# Sequence variants of a minibinder against a putative bacterial Se/S carrier protein-like domain

## The covered surface

The binder covered a surface formed by a helical face bearing both hydrophobic and charged side chains, a largely nonpolar stretch of strand with accessible backbone, and neighboring loops rich in polar residues. This surface belongs to the target, a putative Se/S carrier protein-like domain-containing protein from bacteria, of which the sequence below may be a single domain.

Target sequence: MKCVFIFESIHRVMKAEKLLKGKGIKIDLVPVPREISSDCGVAIELSTDSEKEACLLLGENKVSILECYARGPEGRFEKKVEIKI

Starting sequence of the 92-residue minibinder: HLSADEIEARIIEIAQRVAHRFVPTERSKALIDALFGAAHLYRQSRDAQGLLDFMRDQYEFAIDKFSALGLNAALIDEILREFAAEMKRLFQ

Predicted complex (target, then binder):
Amino acid sequence: MKCVFIFESIHRVMKAEKLLKGKGIKIDLVPVPREISSDCGVAIELSTDSEKEACLLLGENKVSILECYARGPEGRFEKKVEIKI
Amino acid sequence: HLSADEIEARIIEIAQRVAHRFVPTERSKALIDALFGAAHLYRQSRDAQGLLDFMRDQYEFAIDKFSALGLNAALIDEILREFAAEMKRLFQ
Repeated sequence: MKCVFIFESIHRVMKAEKLLKGKGIKIDLVPVPREISSDCGVAIELSTDSEKEACLLLGENKVSILECYARGPEGRFEKKVEIKI
Repeated sequence: HLSADEIEARIIEIAQRVAHRFVPTERSKALIDALFGAAHLYRQSRDAQGLLDFMRDQYEFAIDKFSALGLNAALIDEILREFAAEMKRLFQ
């Protein structure tokens, strides 16, 4: 199962990629799915198994995740509980 | 053999050079940001068709921004073909 992190800008995406890859977390850059509205256009996809570690690392480095989505078994995206809370 | 920092600098230079052929420098940020995103997707996938598909989706998603720059679908396709050729050379 995969999740997708949405960021507010391409600059945030690149910083997040560098941090996550530097920690050895496997990620892919992907286009933001058309079902999800974003000004950025590029997002980070990773395993749900790595989600908590990734969120902690990005939070420690003050890189805000705008939204997180999970890809369901049918390939549809479901918005996860907001990370802000 | 280029470092990750050298590759990023090269991508920025290429994106600027291509964008400035089609829009004034002071209005080019949105196009440069889109080309920069496309370049990093290409770096990862090496998928030239995927780069074209991404930029067409970005044009449709942000049609008001690109239309304000005087860019229509035909100009976007021309920009993408030029940029894709540059990306192929960079990652050759």

All structures, and the effect of every edit on binding, were computed rather than measured.

At the start, binder helix 2 lay across Ile10 and Met14 of the target helix and reached the target's strand residues Asp28 to Pro31 and Val42. Binder helix 3 met the target's loops at Arg34, Ser38 and Gly41. Each design was made from, and compared with, the best sequence so far, called the incumbent.

## The target helix and adjoining strands

Design 1, H40L/Q44H, was predicted to leave binding about the same, so the starting sequence remained the incumbent. On binder helix 2, Leu40 touched target Ile10 as well as Met14, which the histidine had already covered. Binder His44 kept the glutamine's hydrogen bond to the backbone of target Leu29 and added bonds to target Lys21 and Asp28. These additions brought no net advantage.

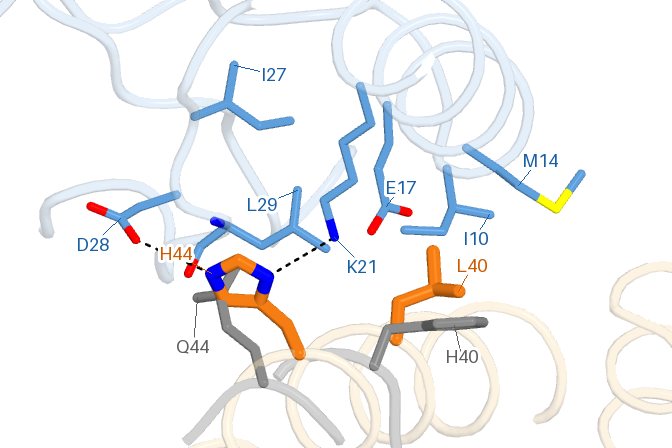
H40L/Q44H beside target Ile10, Met14, Lys21, Asp28 and Leu29, with old side chains in gray, new ones in orange and target residues in blue. Only one of the repeated predictions is pictured each time, with dashes for its possible hydrogen bonds; only those that persist from model to model count as bonds in the text.

Design 2 carried F36L, which was predicted to boost binding greatly, and it became the incumbent. Phe36 on binder helix 2 had rested against target Ile10 and Met14, whereas leucine rested against Ile10 alone. A lost contact does not itself explain the gain, but the smaller, more flexible side chain may have let the helix seat more comfortably.

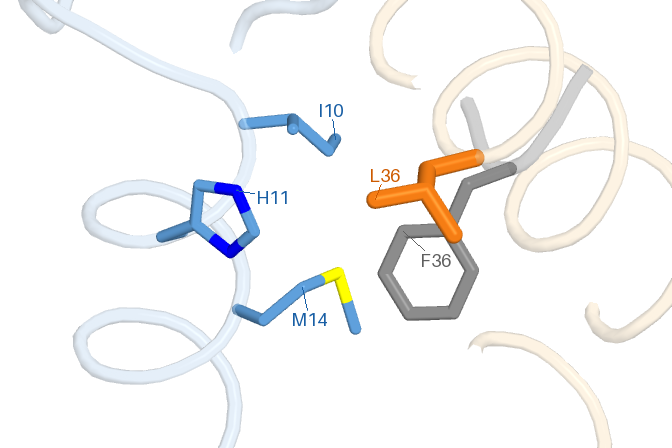
F36L with target Ile10, His11 and Met14.

In design 3, D33L/G37I was predicted to diminish binding sharply. On the incumbent's helix 2, Asp33 lay against target Ile10, and Gly37 grazed target Ile10 and Val42. The edited binder could not be placed reliably on the target. A branched side chain may have crowded the space left by glycine, although the loss of the aspartate could also have contributed.

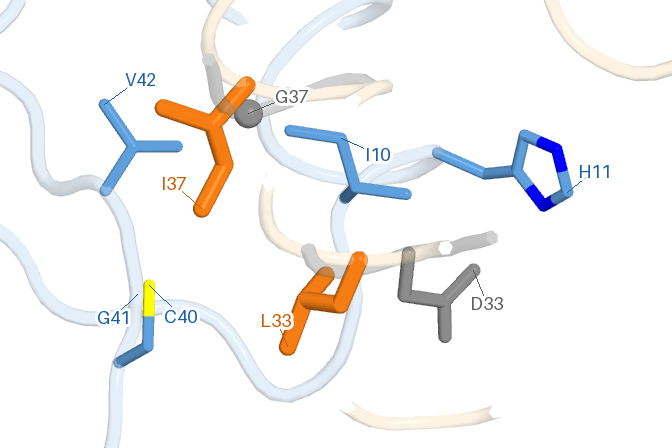
D33L/G37I with target Ile10, His11, Cys40, Gly41 and Val42.

E8D, in design 4, was predicted to diminish binding and was not retained. Glu8 on binder helix 1 had only brushed target Met14, and the shorter aspartate formed a salt bridge with target Lys18. The contacts did not account for the decline, which came despite a new charge pair.

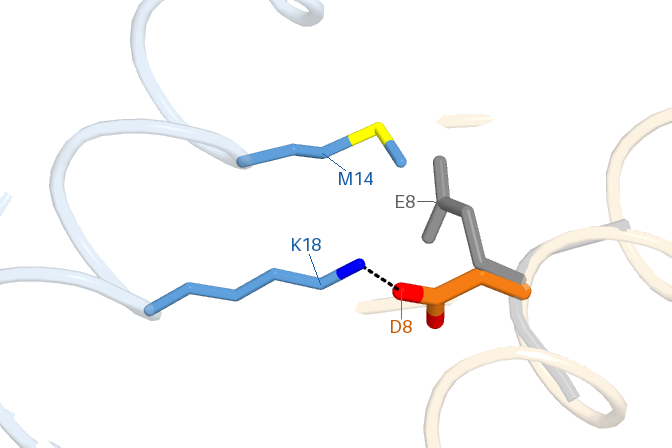
E8D with target Met14 and Lys18.

Design 5 combined D33T/F54I and had greatly diminished predicted binding. Binder residue 33 shifted its contact from target Ile10 to Cys40. On binder helix 3, Phe54 had spanned target Pro31, Gly41 and Val42, but isoleucine reached only Pro31. A broad ring plausibly covers this patch better than a compact branched side chain, though the two edits were not separated.

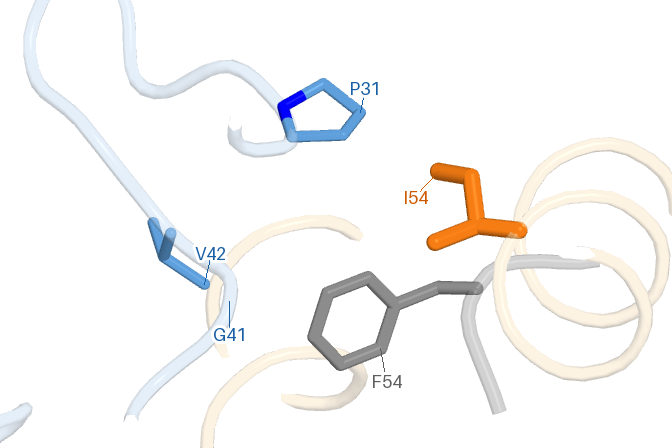
F54I with target Pro31, Gly41 and Val42.

For design 6, G37Y/H40E, the prediction was severely diminished binding. The incumbent had Gly37 near target Ile10 and Val42, and His40 against target Met14, while the variant yielded no dependable arrangement of the complex. Either a large ring in a tight space or a carboxylate against a nonpolar surface could have been responsible.

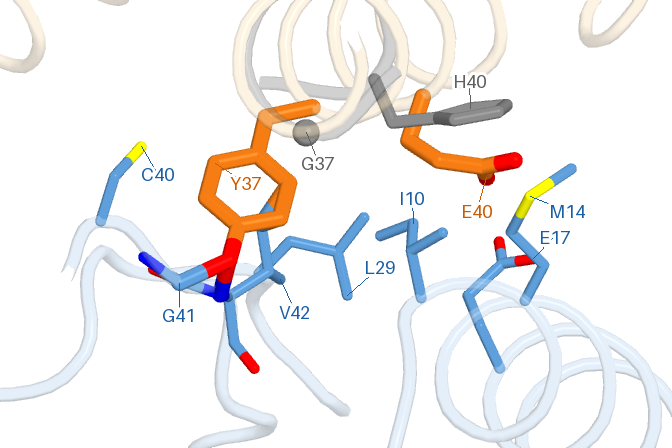
G37Y/H40E with target Ile10, Met14, Glu17, Leu29 and Val42.

The L41Y/Q58A edits of design 7 were predicted to diminish binding drastically. Binder Leu41 had nestled among target Leu29, Val30, Pro31 and Val42, whereas binder Gln58 made only glancing contact with target Gly41. The variant's position on the target was uncertain. Tyrosine may have been too large or polar for the leucine's site, but an effect of Q58A could not be excluded.

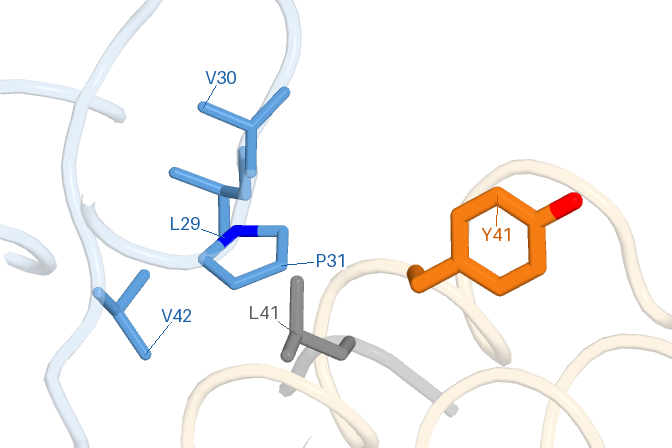
L41Y with target Leu29, Val30, Pro31 and Val42.

## The target loops and the hydrophobic center

Design 8 introduced H40L/A62H, a pair predicted to boost binding, and both edits joined F36L in the incumbent. Where binder His40 had touched only target Met14, leucine also reached target Ile10 and Leu29. In a binder loop, His62 lay against target Asp39, whereas alanine had made no lasting contact. Binder Ile12 also came to rest on target Met14. Wider nonpolar coverage and the new loop contact were both plausible contributors, and neither edit was tested alone.

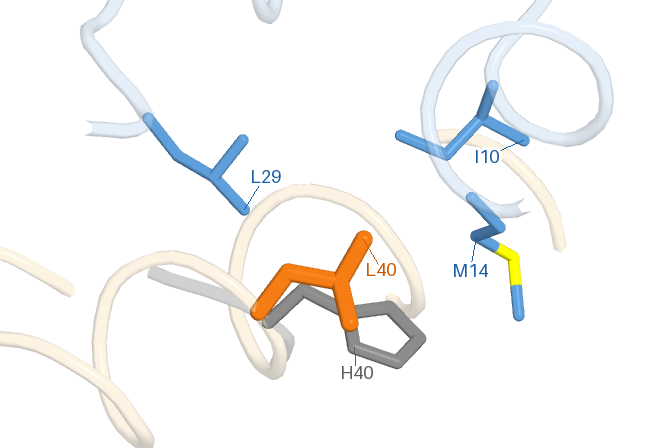
H40L with target Ile10, Met14 and Leu29.

With Q58Y, design 9 showed essentially unchanged predicted binding and was not adopted. The glutamine on binder helix 3 had scarcely reached target Gly41. Tyrosine lay against that residue and hydrogen-bonded to the backbone of target Asp39, to which binder His62 now also bonded. Such bonds may gain little when they merely replace bonds to water.

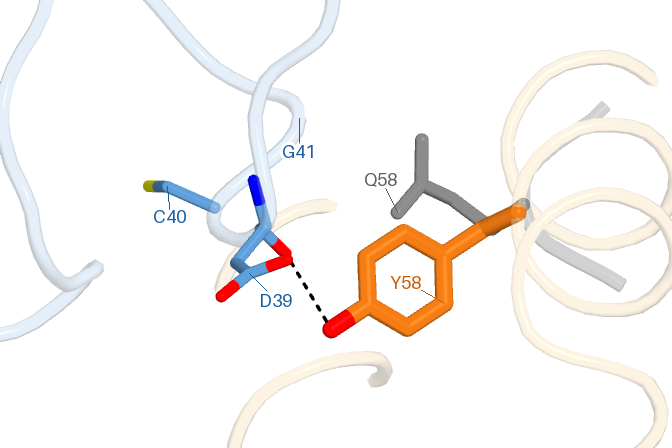
Q58Y with target Asp39, Cys40 and Gly41.

In design 10, F61R/L80S was predicted to boost binding, and both edits were carried forward. Phe61 on binder helix 3 had leaned on target Ser37, while arginine instead hydrogen-bonded to the backbone of target Val32. Binder His62 gained a bond to the backbone of target Ser38. Position 80, on binder helix 5, had no persistent target contact in either form. A long hydrogen-bond donor seemed well suited to this loop, although an indirect effect of L80S remained possible.

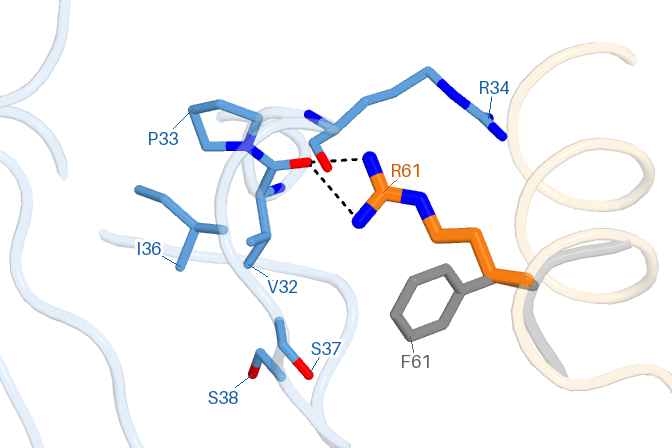
F61R with target Val32, Pro33, Arg34, Ile36, Ser37 and Ser38.

Design 11 had the single edit G37L, which was predicted to diminish binding. Where glycine had hardly met the target, leucine pressed against target Ile10, Cys40 and Val42. However, binder Asp5 lost its salt bridge to target Lys18, binder Ile12 left target Met14, and binder Asp33 lost a hydrogen bond to target His11. Added bulk may have wedged the surfaces apart, an interpretation that also fitted isoleucine and tyrosine in designs 3 and 6.

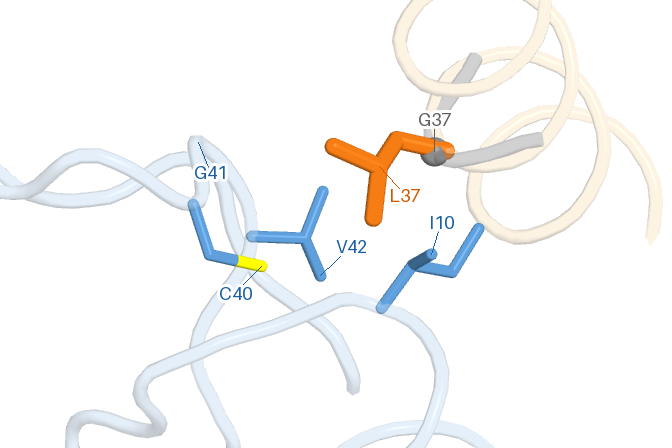
G37L with target Ile10, Cys40, Gly41 and Val42.

F54Y made no appreciable difference to predicted binding in design 12, and the incumbent stood. Like phenylalanine, the binder's tyrosine covered target Pro31, Gly41 and Val42. Taken with design 5, this suggested that the flat ring was the useful feature and that an added hydroxyl was tolerated.

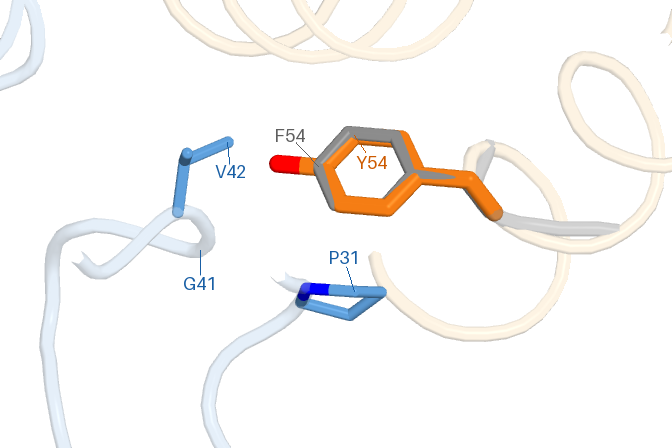
F54Y with target Pro31, Gly41 and Val42.

Design 13, D57E, was predicted to bind about as well as the incumbent, which was kept. On binder helix 3, glutamate preserved the aspartate's salt bridge with target Arg34 and also lay against that residue, while binder His62 lost its bond to target Ser38. The flexible arginine appeared to accommodate an acid of either length.

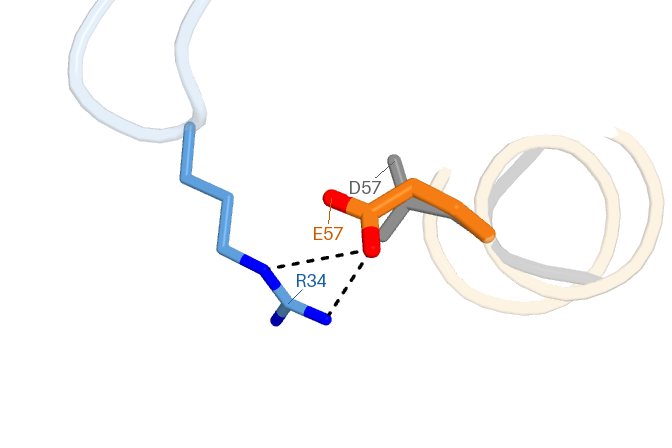
D57E with target Arg34.

## The helical face, its polar rim and positions beyond the interface

The E8W/R43H pair in design 14 was predicted to diminish binding. In the incumbent, Glu8 now touched target Met14 and paired with target Lys18, and tryptophan kept only the Met14 contact. Arg43 on binder helix 2 had formed a salt bridge with target Glu17, despite the nearby positive charge of target Lys21, whereas histidine made no stable contact. Losing charge pairs along the target helix was a likely cause, but the cost could not be assigned to either edit.

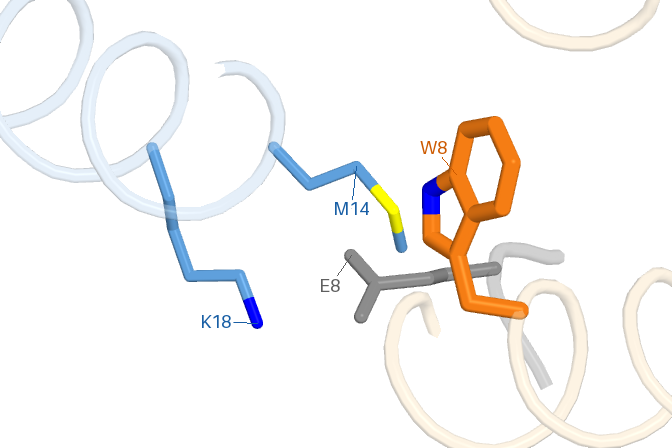
E8W with target Met14 and Lys18.

In design 15, L40I/K65T left predicted binding much as it was and was not kept. Binder Leu40 had contacted target Ile10 and Leu29, and isoleucine contacted target Met14 and Leu29. On binder helix 4, threonine gave up the lysine's marginal contact with target Asp39. Either aliphatic side chain seemed to suit the nonpolar patch facing position 40.

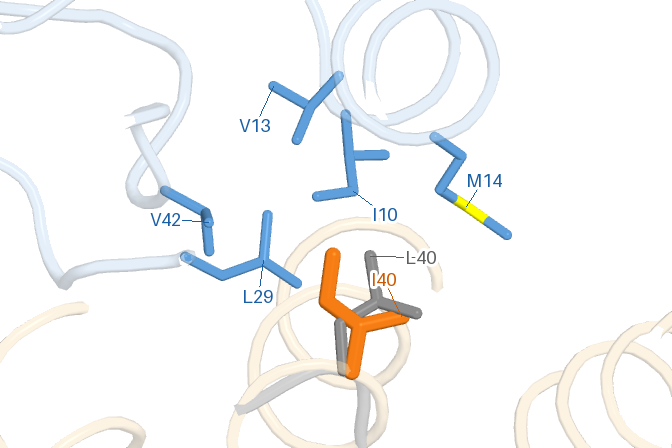
L40I with target Ile10, Val13, Met14, Leu29 and Val42.

Design 16 carried K88E, a charge reversal predicted to be neutral for binding, and the incumbent was unchanged. Neither lysine nor glutamate at this position on binder helix 5 engaged the target consistently.

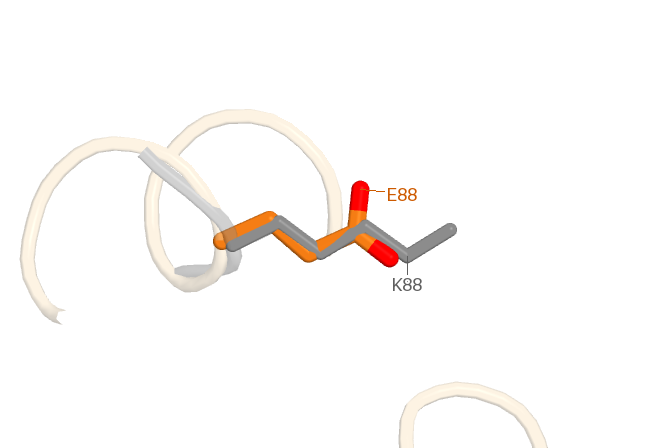
K88E, with no target residue near enough to be drawn.

D5Y, in design 17, was predicted neither to boost nor to diminish binding appreciably, and it was not retained. Asp5 on binder helix 1 had formed a salt bridge with target Lys18, while tyrosine found no regular partner. This bridge appeared dispensable, perhaps because binder Glu8 paired with the same lysine.

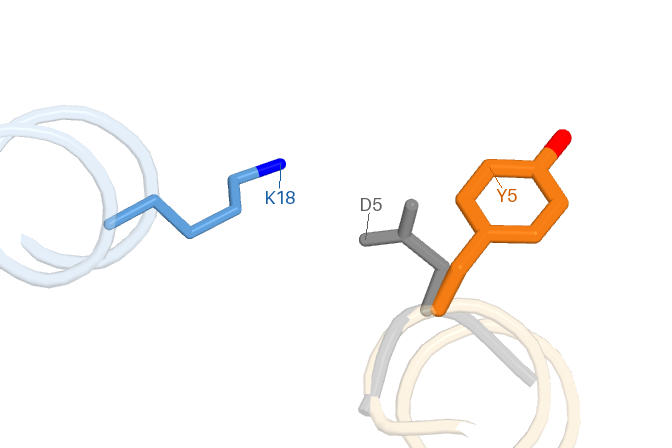
D5Y with target Lys18.

For design 18, D33L/Q44K, diminished binding was predicted. Binder Leu33 touched target Ile10 and His11 but could not supply the aspartate's hydrogen bond to His11. Binder Lys44 formed a salt bridge with target Asp28 in place of the glutamine's packing and backbone hydrogen bond at target Leu29. Each edit thus removed a hydrogen bond, and either loss may have outweighed the new contacts.

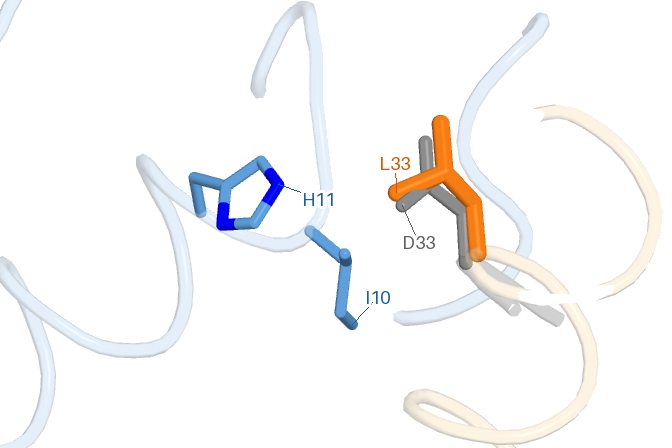
D33L with target Ile10 and His11.

Design 19, R81E/E82A, roughly matched the incumbent in predicted binding and did not replace it. Both positions lay on binder helix 5 and had no sustained contact with the target before or after editing.

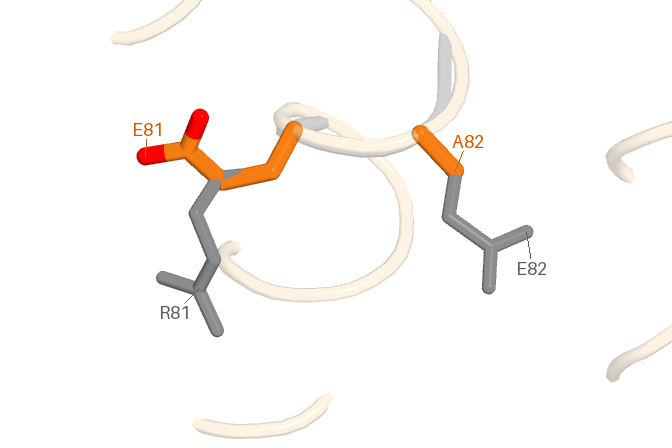
R81E/E82A, with no target residue near enough to be drawn.

## The interface as a whole

The best sequence overall was design 10, which carried F36L/H40L/F61R/A62H/L80S. Together these edits were predicted to boost binding greatly over the start, and the interface was modelled with confidence.

Final sequence: HLSADEIEARIIEIAQRVAHRFVPTERSKALIDALLGAALLYRQSRDAQGLLDFMRDQYERHIDKFSALGLNAALIDEISREFAAEMKRLFQ

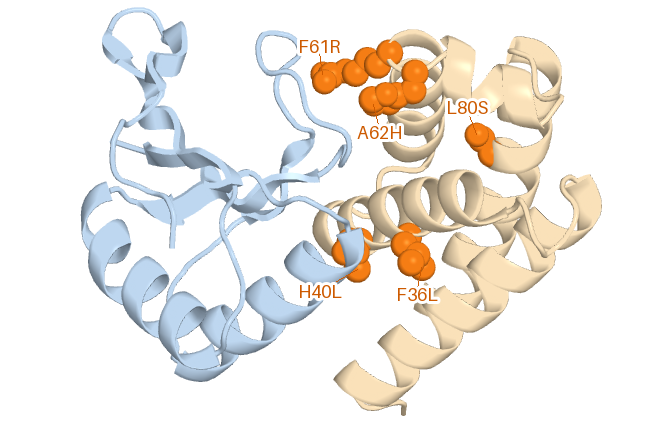
The whole final complex, with the target in pale blue, the binder in pale orange and side chains that differ from the start as orange spheres.

The predictions favored a closely fitted aliphatic face on binder helix 2. Leucine at position 36, against target Ile10, gave the only gain traceable to a single edit. Leucine or isoleucine served at binder position 40, Leu41 occupied the target's strand patch, and glycine was preferred at binder position 37. On binder helix 3, phenylalanine or tyrosine at position 54 covered target Pro31, Gly41 and Val42.

Around this center, the favored binder offered polar partners: Asp33 for target His11, Glu8 for target Lys18, Arg43 for target Glu17, and either acid at position 57 for target Arg34. Binder Gln44, Arg61 and His62 hydrogen-bonded to the target backbone at Leu29, Val32 and Ser38, respectively. Support for many of these assignments came only from paired edits.

The predictions disfavored bulk at binder position 37, phenylalanine at 36 and shortening of Glu8. With the same caution about pairs, they also argued against tyrosine at binder position 41, an acid at 40, loss of the ring at 54, lysine at 44, and replacement of Asp33 or Arg43. Edits confined to binder helix 5 changed little. Added contacts alone were a poor guide to predicted binding, which appeared to depend more on whether a side chain fitted without disturbing the interactions around it.